# A nanobody against methylated-DNA–[protein]-cysteine S-methyltransferase

Which surface of the target does the binder cover? The target is methylated-DNA–[protein]-cysteine S-methyltransferase, a DNA repair protein, and the nanobody sits where helix faces meet the chain's start and a nearby loop. Nothing here was measured at the bench: the structures and the effects on binding are all computational predictions.

Target sequence: MKLEGTDFQIKVWNELNKIPSGETKTYKEIAKILGNPKAARAVANACGKNPYPITIPCHRVIRSDGGLGGYSGEGGVEKKRQLLESEKNN

Starting nanobody: QVKLQQSGGGLVQPGGSLRLSCAASESIDSDSVMGWYRQAPGNQRELVATINSDGNIYYADSVKGRFTISRDNAKNTVYLQMNNLEPGDTAVYYCNLLNFINEYSATSYWGQGTQVTVSS

Modelled complex:
């Protein structure tokens, strides 16, 4: 079954899939990888539309200033913090 | 289209073990994530474990240390070894394949479901 999403959203989700456990990238870094370094907010919006939270690791993308940003998966930003902490300790 | 064939479930006593298998009908692309979800009656489907093509693994807290996910690329198969089973593990287990075919196309496939029942 084809995932519903724009070409840009699917490109973002594909890049999220490449981030290893225990590592993070920023929204700006993802935007840069995709060839549009000014698109950090659009990347964040695409992360928020991720249909498979955790499986597609949108929790591994954070703000350039170190802030967590949002998380649309179950448990909100607190779950994102827990996932990242768990992944660092393993 | 890729088809996922599950096997392995059944009835087991608390403390027992089961191994679930999920075989894909075609070769799995290098940008894929395979995983297991489960759903008990009256509950939402919940993520149990995932393994991506690079070998990165996630386990839900409720199964960590008891379940092991693994992947045999030669057989296009993912496994879930479930040890020290508890009544709370009773559910229908679903295999999932998330496949990024190219930069513009991604697909999600589900297996048919396998019942796991843990009771005396």
């Amino acid at each position: 079954m084809k995932l519903e999403g724009t070409d840009f959203q699917i490109k973002v989700w594909n890049e999220l899939n490449k981030i290893p456990s225990g590592e993070t990238k920023t929204y700006k870094e993802i935007a840069k990888i995709l060839g549009n370094p000014k698109a950090a907010r659009a990347v964040a919006n695409a992360c928020g539309k991720n249909p498979y939270p955790i499986t597609i690791p949108c929790h591994r993308v954070i703000r350039s200033d170190g802030g967590l940003g949002g998380y649309s998966g179950e448990g909100g930003v607190e779950k994102k913090r827990q996932l990242l902490e768990s992944e660092k300790n393993n | 289209q890729v088809k996922l064939q599950q096997s392995g479930g059944g009835l087991v006593q608390p403390g027992g073990s089961l191994r679930l298998s999920c075989a894909a009908s075609e070769s799995i692309d290098s940008d894929s994530v395979m995983g297991w979800y489960r759903q008990a009656p009256g509950n939402q489907r919940e993520l149990v474990a995932t393994i991506n093509s690079d070998g990165n693994i996630y386990y839900a807290d409720s199964v960590k240390g008891r379940f092991t996910i693994s992947r045999d690329n030669a057989k296009n198969t993912v496994y879930l070894q479930m040890n020290n089973l508890e009544p709370g593990d009773t559910a229908v287990y679903y295999c999932n394949l998330l496949n990024f075919i190219n930069e513009y196309s991604a697909t999600s496939y589900w297996g048919q479901g396998t019942q796991v029942t843990v009771s005396s």

Residues are numbered sequentially along each chain as shown. In the starting model, the binder's CDR3 does most of the work. Its Phe100 lies against the target's Trp13, Asn14, Asn17 and Ile56, its Tyr104 meets the target's Asp7 and Lys11, and its Ala106 and Ser108 pair backbone to backbone with the target's Leu3 and Met1. CDR1 and CDR2 cover the target's Thr55, Ile54 and Leu83. This design is the first parent.

## p.Phe100Tyr

What if CDR3's Phe100 gains a hydroxyl through p.Phe100Tyr? Computed binding goes down, and the parent stays. Phe100 rests on the target's Trp13, Asn14, Asn17 and Ile56, while the model cannot place Tyr100 reliably. A likely reason is that the added polar group is poorly accommodated beside Trp13 and Ile56.

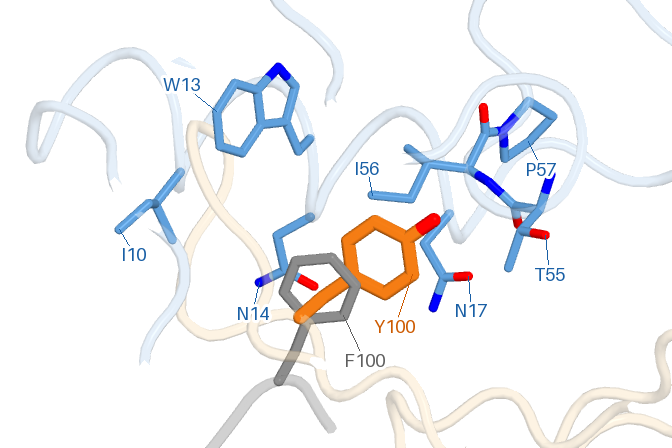
Close-up of p.Phe100Tyr laid onto the earlier design's pose, with the old side chain gray, the new one orange and target residues including Trp13, Asn14, Asn17 and Ile56 blue. These views use one predicted model apiece and draw its polar contacts as dashes; the description keeps to bonds found in a majority of the models.

## p.Leu98Ile + p.Thr107Leu

Can two CDR3 positions be reshaped together, with p.Leu98Ile + p.Thr107Leu? The calculation sees almost no difference, so the parent is kept. Ile98 still touches the target's Tyr52 and Ile56 but gives up Leu3. Leu107 keeps Met1 and adds Lys2, and the backbone of the binder's Asp31 gains a hydrogen bond to the target's Asn17. These gains and losses may simply offset each other.

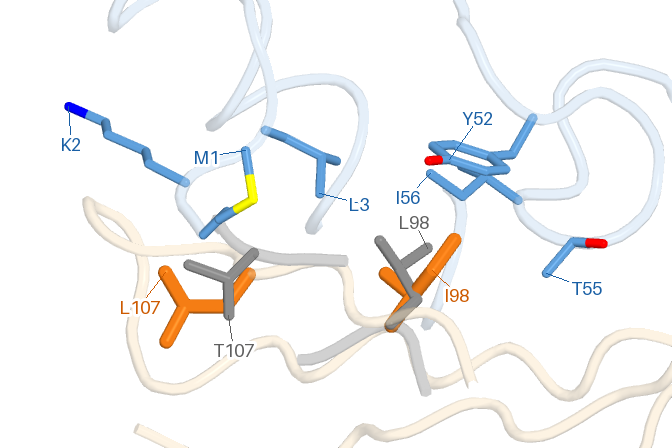
Close-up of p.Leu98Ile + p.Thr107Leu near the target's Met1, Lys2, Leu3, Tyr52 and Ile56.

## p.Glu103Trp

How does a large aromatic fare at CDR3 position 103, in p.Glu103Trp? It is disfavored by the calculation, and the parent does not change. Glu103 makes only light contact with the target's Ile10, Lys11 and Asn14, and no dependable placement emerges for Trp103. The bulk of the new side chain is probably hard to fit here.

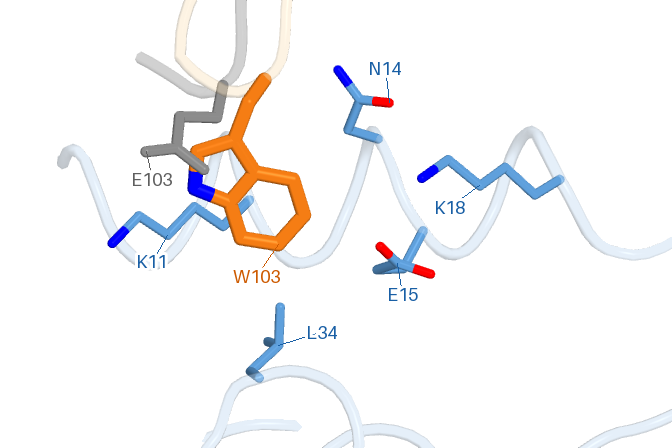
Close-up of p.Glu103Trp near the target's Lys11, Asn14, Glu15 and Lys18.

## p.Asp31Tyr

Would CDR1 reach the target better with a tyrosine, p.Asp31Tyr? The modelled interface deteriorates sharply, and the candidate is dropped. Asp31 only grazes the target's Asn17, so little contact was at stake, yet the model is unsure where Tyr31 goes. Size is the plausible problem: a bulky ring replaces a small side chain.

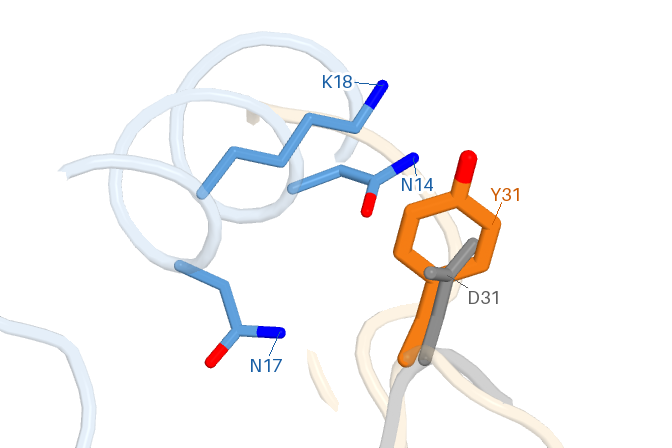
Close-up of p.Asp31Tyr laid onto the earlier design's pose, near the target's Asn14, Asn17 and Lys18.

## p.Tyr109Phe

Does the hydroxyl of Tyr109, near the end of CDR3, matter when p.Tyr109Phe removes it? Computed binding holds steady, and the parent remains. Tyrosine and phenylalanine alike make only slight contact with the target's Met1, which suggests that the hydroxyl contributes little.

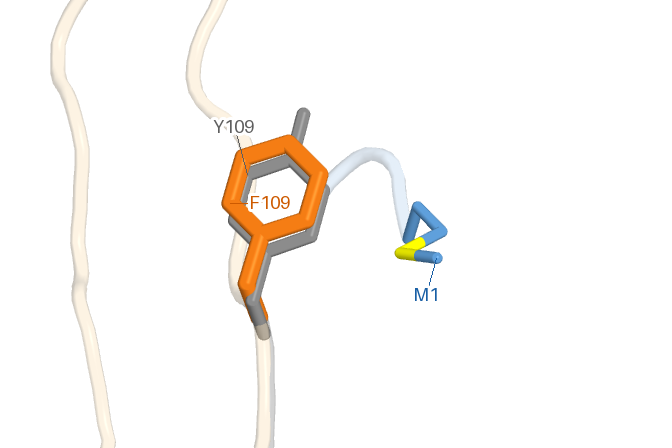
Close-up of p.Tyr109Phe beside the target's Met1.

## p.Asp31Tyr + p.Val33Thr

What if the CDR1 tyrosine comes with a more polar neighbor, as p.Asp31Tyr + p.Val33Thr? This pair is computed to be strongly unfavorable, and the parent stands. Val33 had rested on the target's Thr55, but neither new side chain is placed with confidence. Since p.Asp31Tyr alone also fares very badly, it may account for much of the loss; the share due to Thr33 is unknown.

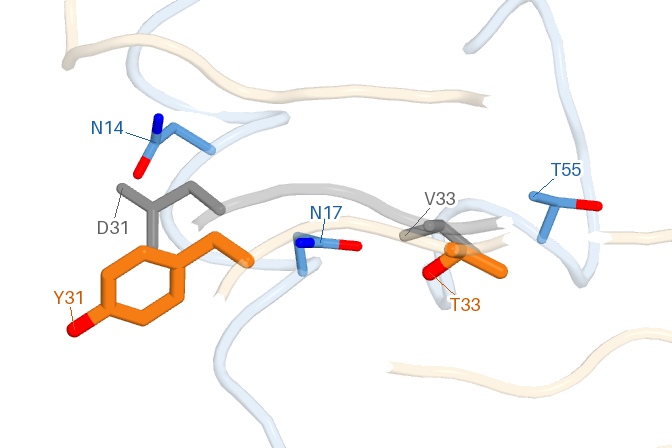
Close-up of p.Asp31Tyr + p.Val33Thr near the target's Asn14, Asn17 and Thr55.

## p.Tyr104Phe

Can CDR3's Tyr104 do without its hydroxyl, as p.Tyr104Phe asks? Computed binding goes down, and the parent is retained. Tyr104 sits against the target's Asp7 and Lys11, whereas the position of Phe104 is uncertain. Next to two charged residues, a polar hydroxyl is probably worth keeping.

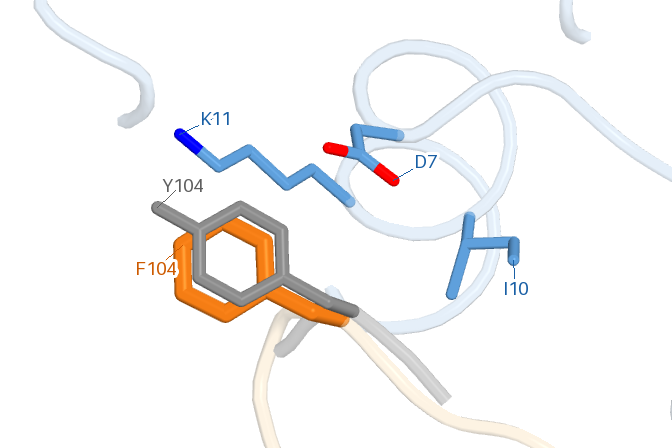
Close-up of p.Tyr104Phe near the target's Asp7, Ile10 and Lys11.

## p.Asn56Gln + p.Glu103Asp

What do two modest changes of length do, one in CDR2 and one in CDR3: p.Asn56Gln + p.Glu103Asp? The modelled interface deteriorates, and the parent holds its place. Asn56 brushes the target's Ser21, and Glu103 lightly meets Ile10, Lys11 and Asn14; the replacements have no trustworthy placement. Both swaps preserve the chemical character, so altered length may be the issue, but the pair cannot show which one hurts.

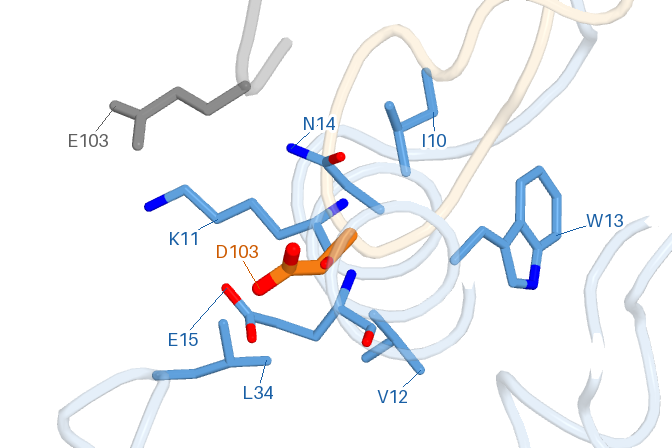
Close-up of p.Glu103Asp laid onto the earlier design's pose, near the target's Ile10, Lys11 and Asn14.

## p.Leu98Ile

And p.Leu98Ile by itself, with Thr107 left in place? Computed binding goes up, and this candidate becomes the new parent. Ile98 again keeps the target's Tyr52 and Ile56 while losing Leu3, and the binder's framework Lys64 gains a hydrogen bond to the target's Ser86. A branched hydrophobic side chain evidently suits the model here, though the contacts do not fully explain the gain. Adding Leu107 had erased that benefit.

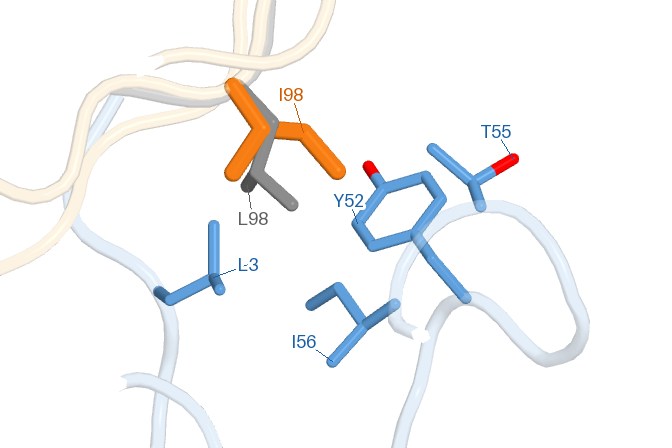
Close-up of p.Leu98Ile near the target's Leu3, Tyr52, Thr55 and Ile56.

## p.Thr50Gln + p.Ser108Phe

Can larger side chains replace two small ones, Thr50 in CDR2 and Ser108 in CDR3, through p.Thr50Gln + p.Ser108Phe? The calculation disfavors this heavily, and the Ile98 parent stays. Thr50 lies against the target's Thr55; Ser108 pairs with the backbone of Met1 and hydrogen-bonds to Tyr52. Neither replacement is modelled reliably. Crowding is a reasonable suspicion, but the blame cannot be divided.

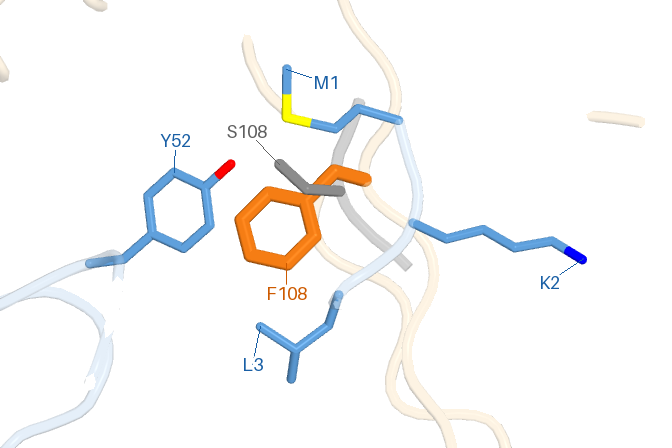
Close-up of p.Ser108Phe near the target's Met1, Lys2, Leu3 and Tyr52.

## p.Thr50Met

Is position 50 more welcoming to a flexible hydrophobic, p.Thr50Met? It is computed to be highly unfavorable, and the parent is unchanged. The compact Thr50 rests on the target's Thr55, and the model finds no settled place for Met50. The longer side chain probably does not fit well in this spot.

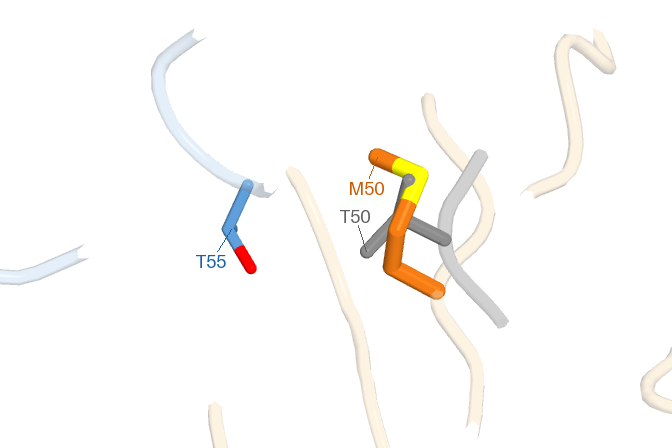
Close-up of p.Thr50Met beside the target's Thr55.

## p.Ser105Trp

What does a big aromatic do at CDR3 position 105, in p.Ser105Trp? The computed result is level with the parent, which therefore stays. Ser105 touches the target's Ile10 only lightly, while Trp105 lies against Lys2 instead. The extra contact brings no predicted gain, perhaps because it is traded for the old one at an exposed spot.

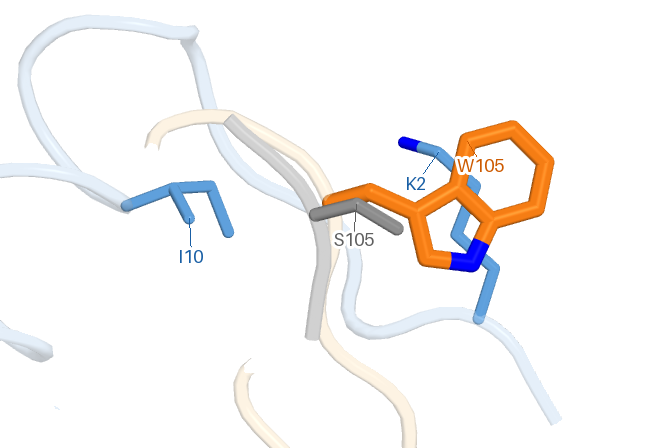
Close-up of p.Ser105Trp near the target's Lys2 and Ile10.

## p.Tyr58Asp + p.Phe100Leu

What if both CDR2 and CDR3 give up an aromatic ring, in p.Tyr58Asp + p.Phe100Leu? Computed binding falls steeply, and the parent survives. Tyr58 covers the target's Ile54 and Leu83, and Phe100 covers Trp13, Asn14, Asn17 and Ile56; neither replacement is confidently placed. Putting a charge beside Ile54 and Leu83 is a likely cost, as is losing the ring at 100, but the two effects are not separated.

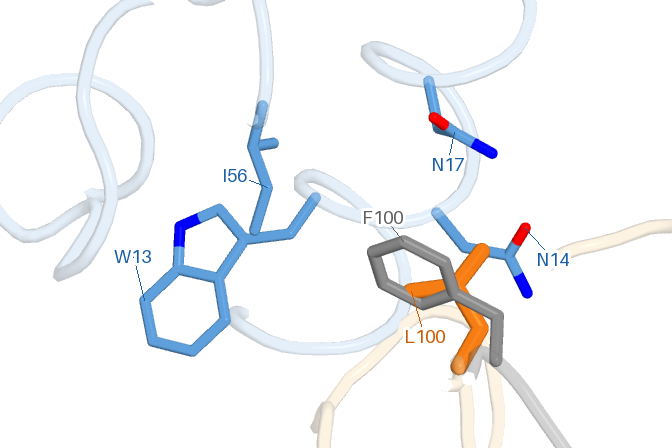
Close-up of p.Phe100Leu laid onto the earlier design's pose, near the target's Trp13, Asn14, Asn17 and Ile56.

## p.Ser105Lys + p.Thr107Ser

Do p.Ser105Lys + p.Thr107Ser, two polar replacements in CDR3, change anything? Hardly: the calculation rates the pair on a par with the parent, which is kept. Lys105 still just grazes the target's Ile10. Ser107 exchanges Thr107's firmer contact with Met1 for faint touches on Met1, Lys2 and Leu3. Neither side chain seems to have had much to lose.

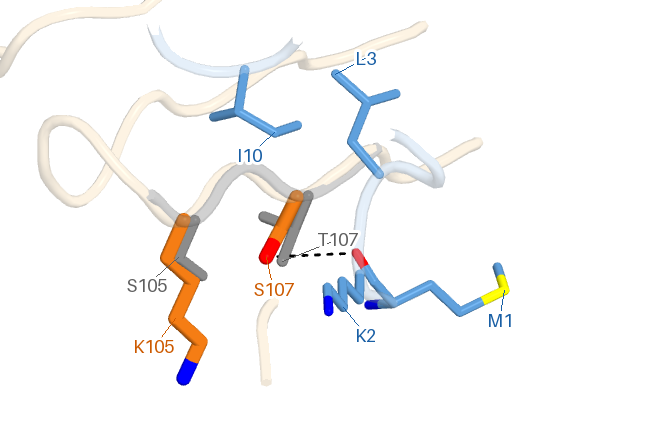
Close-up of p.Ser105Lys + p.Thr107Ser near the target's Met1, Lys2, Leu3 and Ile10.

## p.Asp31Asn + p.Glu103Leu

What follows when two acids are neutralized, one in CDR1 and one in CDR3, by p.Asp31Asn + p.Glu103Leu? The modelled interface improves, and the pair is carried into a new parent. Asn31 now hydrogen-bonds to the target's Asn14, including its backbone, and to Asn17, and also touches Lys18. Nearby, the binder's Ser32 backbone bonds to Asn17, and Val33 reaches that residue too. Leu103 swaps Glu103's contact with Lys11 for light touches on Asp7, Ile10, Lys11 and Asn14. The neutral, polar amide looks well matched to the target's asparagines, but the pair does not isolate its share.

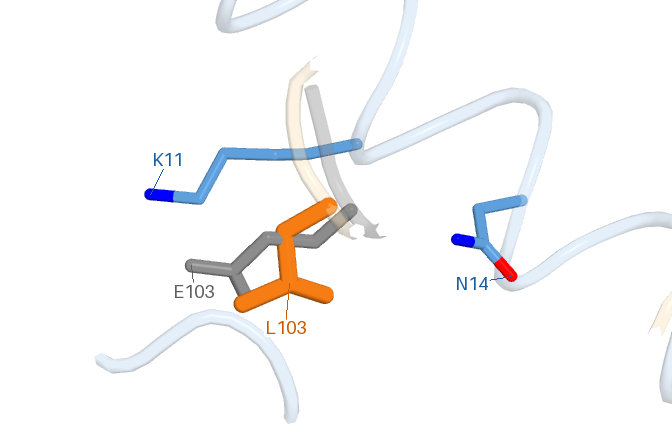
Close-up of p.Glu103Leu near the target's Lys11 and Asn14.

## p.Asn56Arg + p.Tyr104Ala

Can CDR2 take a positive charge while CDR3 sheds a ring, in p.Asn56Arg + p.Tyr104Ala? The calculation comes down hard against it, and the parent remains. Arg56 still rests on the target's Pro20, and Ala104 still meets Asp7 and Lys11. The losses appear in CDR1, where Asn31's bond to the Asn14 backbone and the Ser32 and Val33 contacts with Asn17 vanish. Alanine's small size may weaken the support Tyr104 gave, though Arg56 could share the blame.

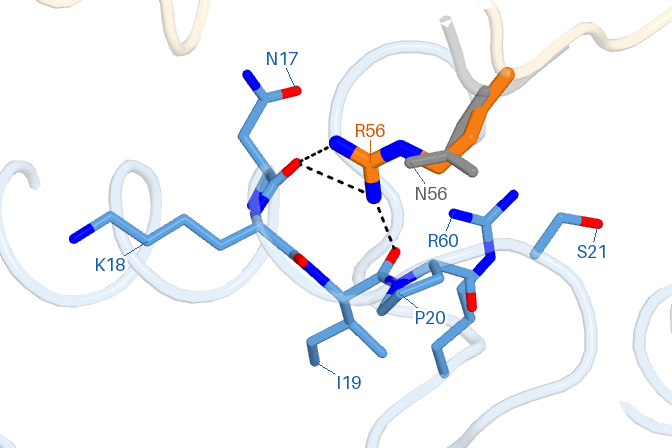
Close-up of p.Asn56Arg near the target's Asn17, Lys18, Pro20 and Ser21.

## p.Thr107Phe

And what does an aromatic ring do at CDR3 position 107, in p.Thr107Phe? It is favored by the calculation and becomes the parent. Thr107 rests on the target's Met1 alone; Phe107 covers both Met1 and Lys2, and the binder's Asn31 also settles against Asn17. The larger hydrophobic surface beside Met1 is a plausible source of the gain.

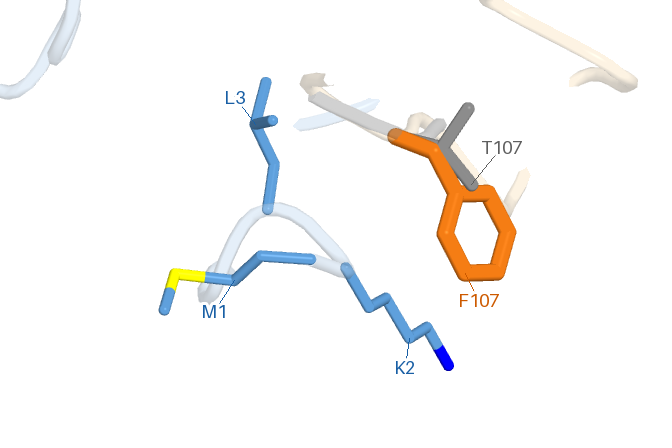
Close-up of p.Thr107Phe near the target's Met1, Lys2 and Leu3.

The last parent is the overall best, carrying p.Asp31Asn + p.Leu98Ile + p.Glu103Leu + p.Thr107Phe. Its computed binding is far better than the starting design's, and its modelled interface is confident.

Final nanobody: QVKLQQSGGGLVQPGGSLRLSCAASESIDSNSVMGWYRQAPGNQRELVATINSDGNIYYADSVKGRFTISRDNAKNTVYLQMNNLEPGDTAVYYCNLINFINLYSAFSYWGQGTQVTVSS

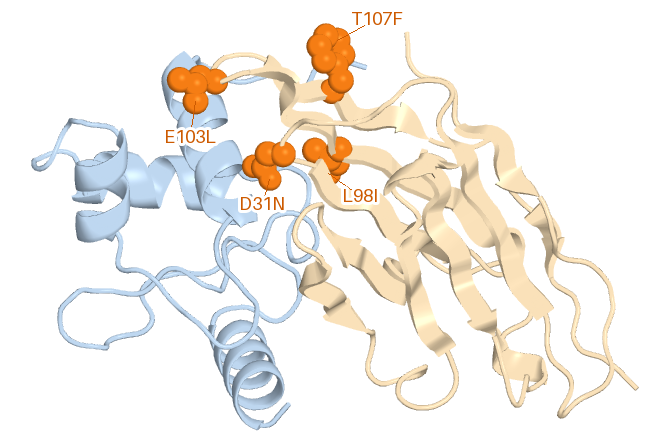
The whole final complex, with the target pale blue, the binder pale orange and the side chains that differ from the start shown as orange spheres.

## What this target wants from a binder

Which positions carry the interface, and what do they need? The predictions favor an aromatic core in CDR3: phenylalanine at 100, over the target's Trp13 and Ile56, and tyrosine at 104, hydroxyl included, by Asp7 and Lys11. Isoleucine at 98 suits Tyr52 and Ile56, and phenylalanine at 107 suits Met1 and Lys2. Leucine at 107 reaches the same two residues without a predicted benefit, so contact alone is no guarantee.

In CDR1, a small amide at 31 appears to suit Asn14 and Asn17, with the caveat that it arrived together with Leu103. In CDR2, position 50 calls for compact threonine against Thr55.

What is best avoided? The predictions speak against tyrosine at 31, methionine at 50 and tryptophan at 103. They also caution against disturbing Tyr58 or Ser108, although those positions were changed only alongside others, and position 56 is unresolved for the same reason. Positions 105 and 109 look tolerant, so changes there are expected to matter less.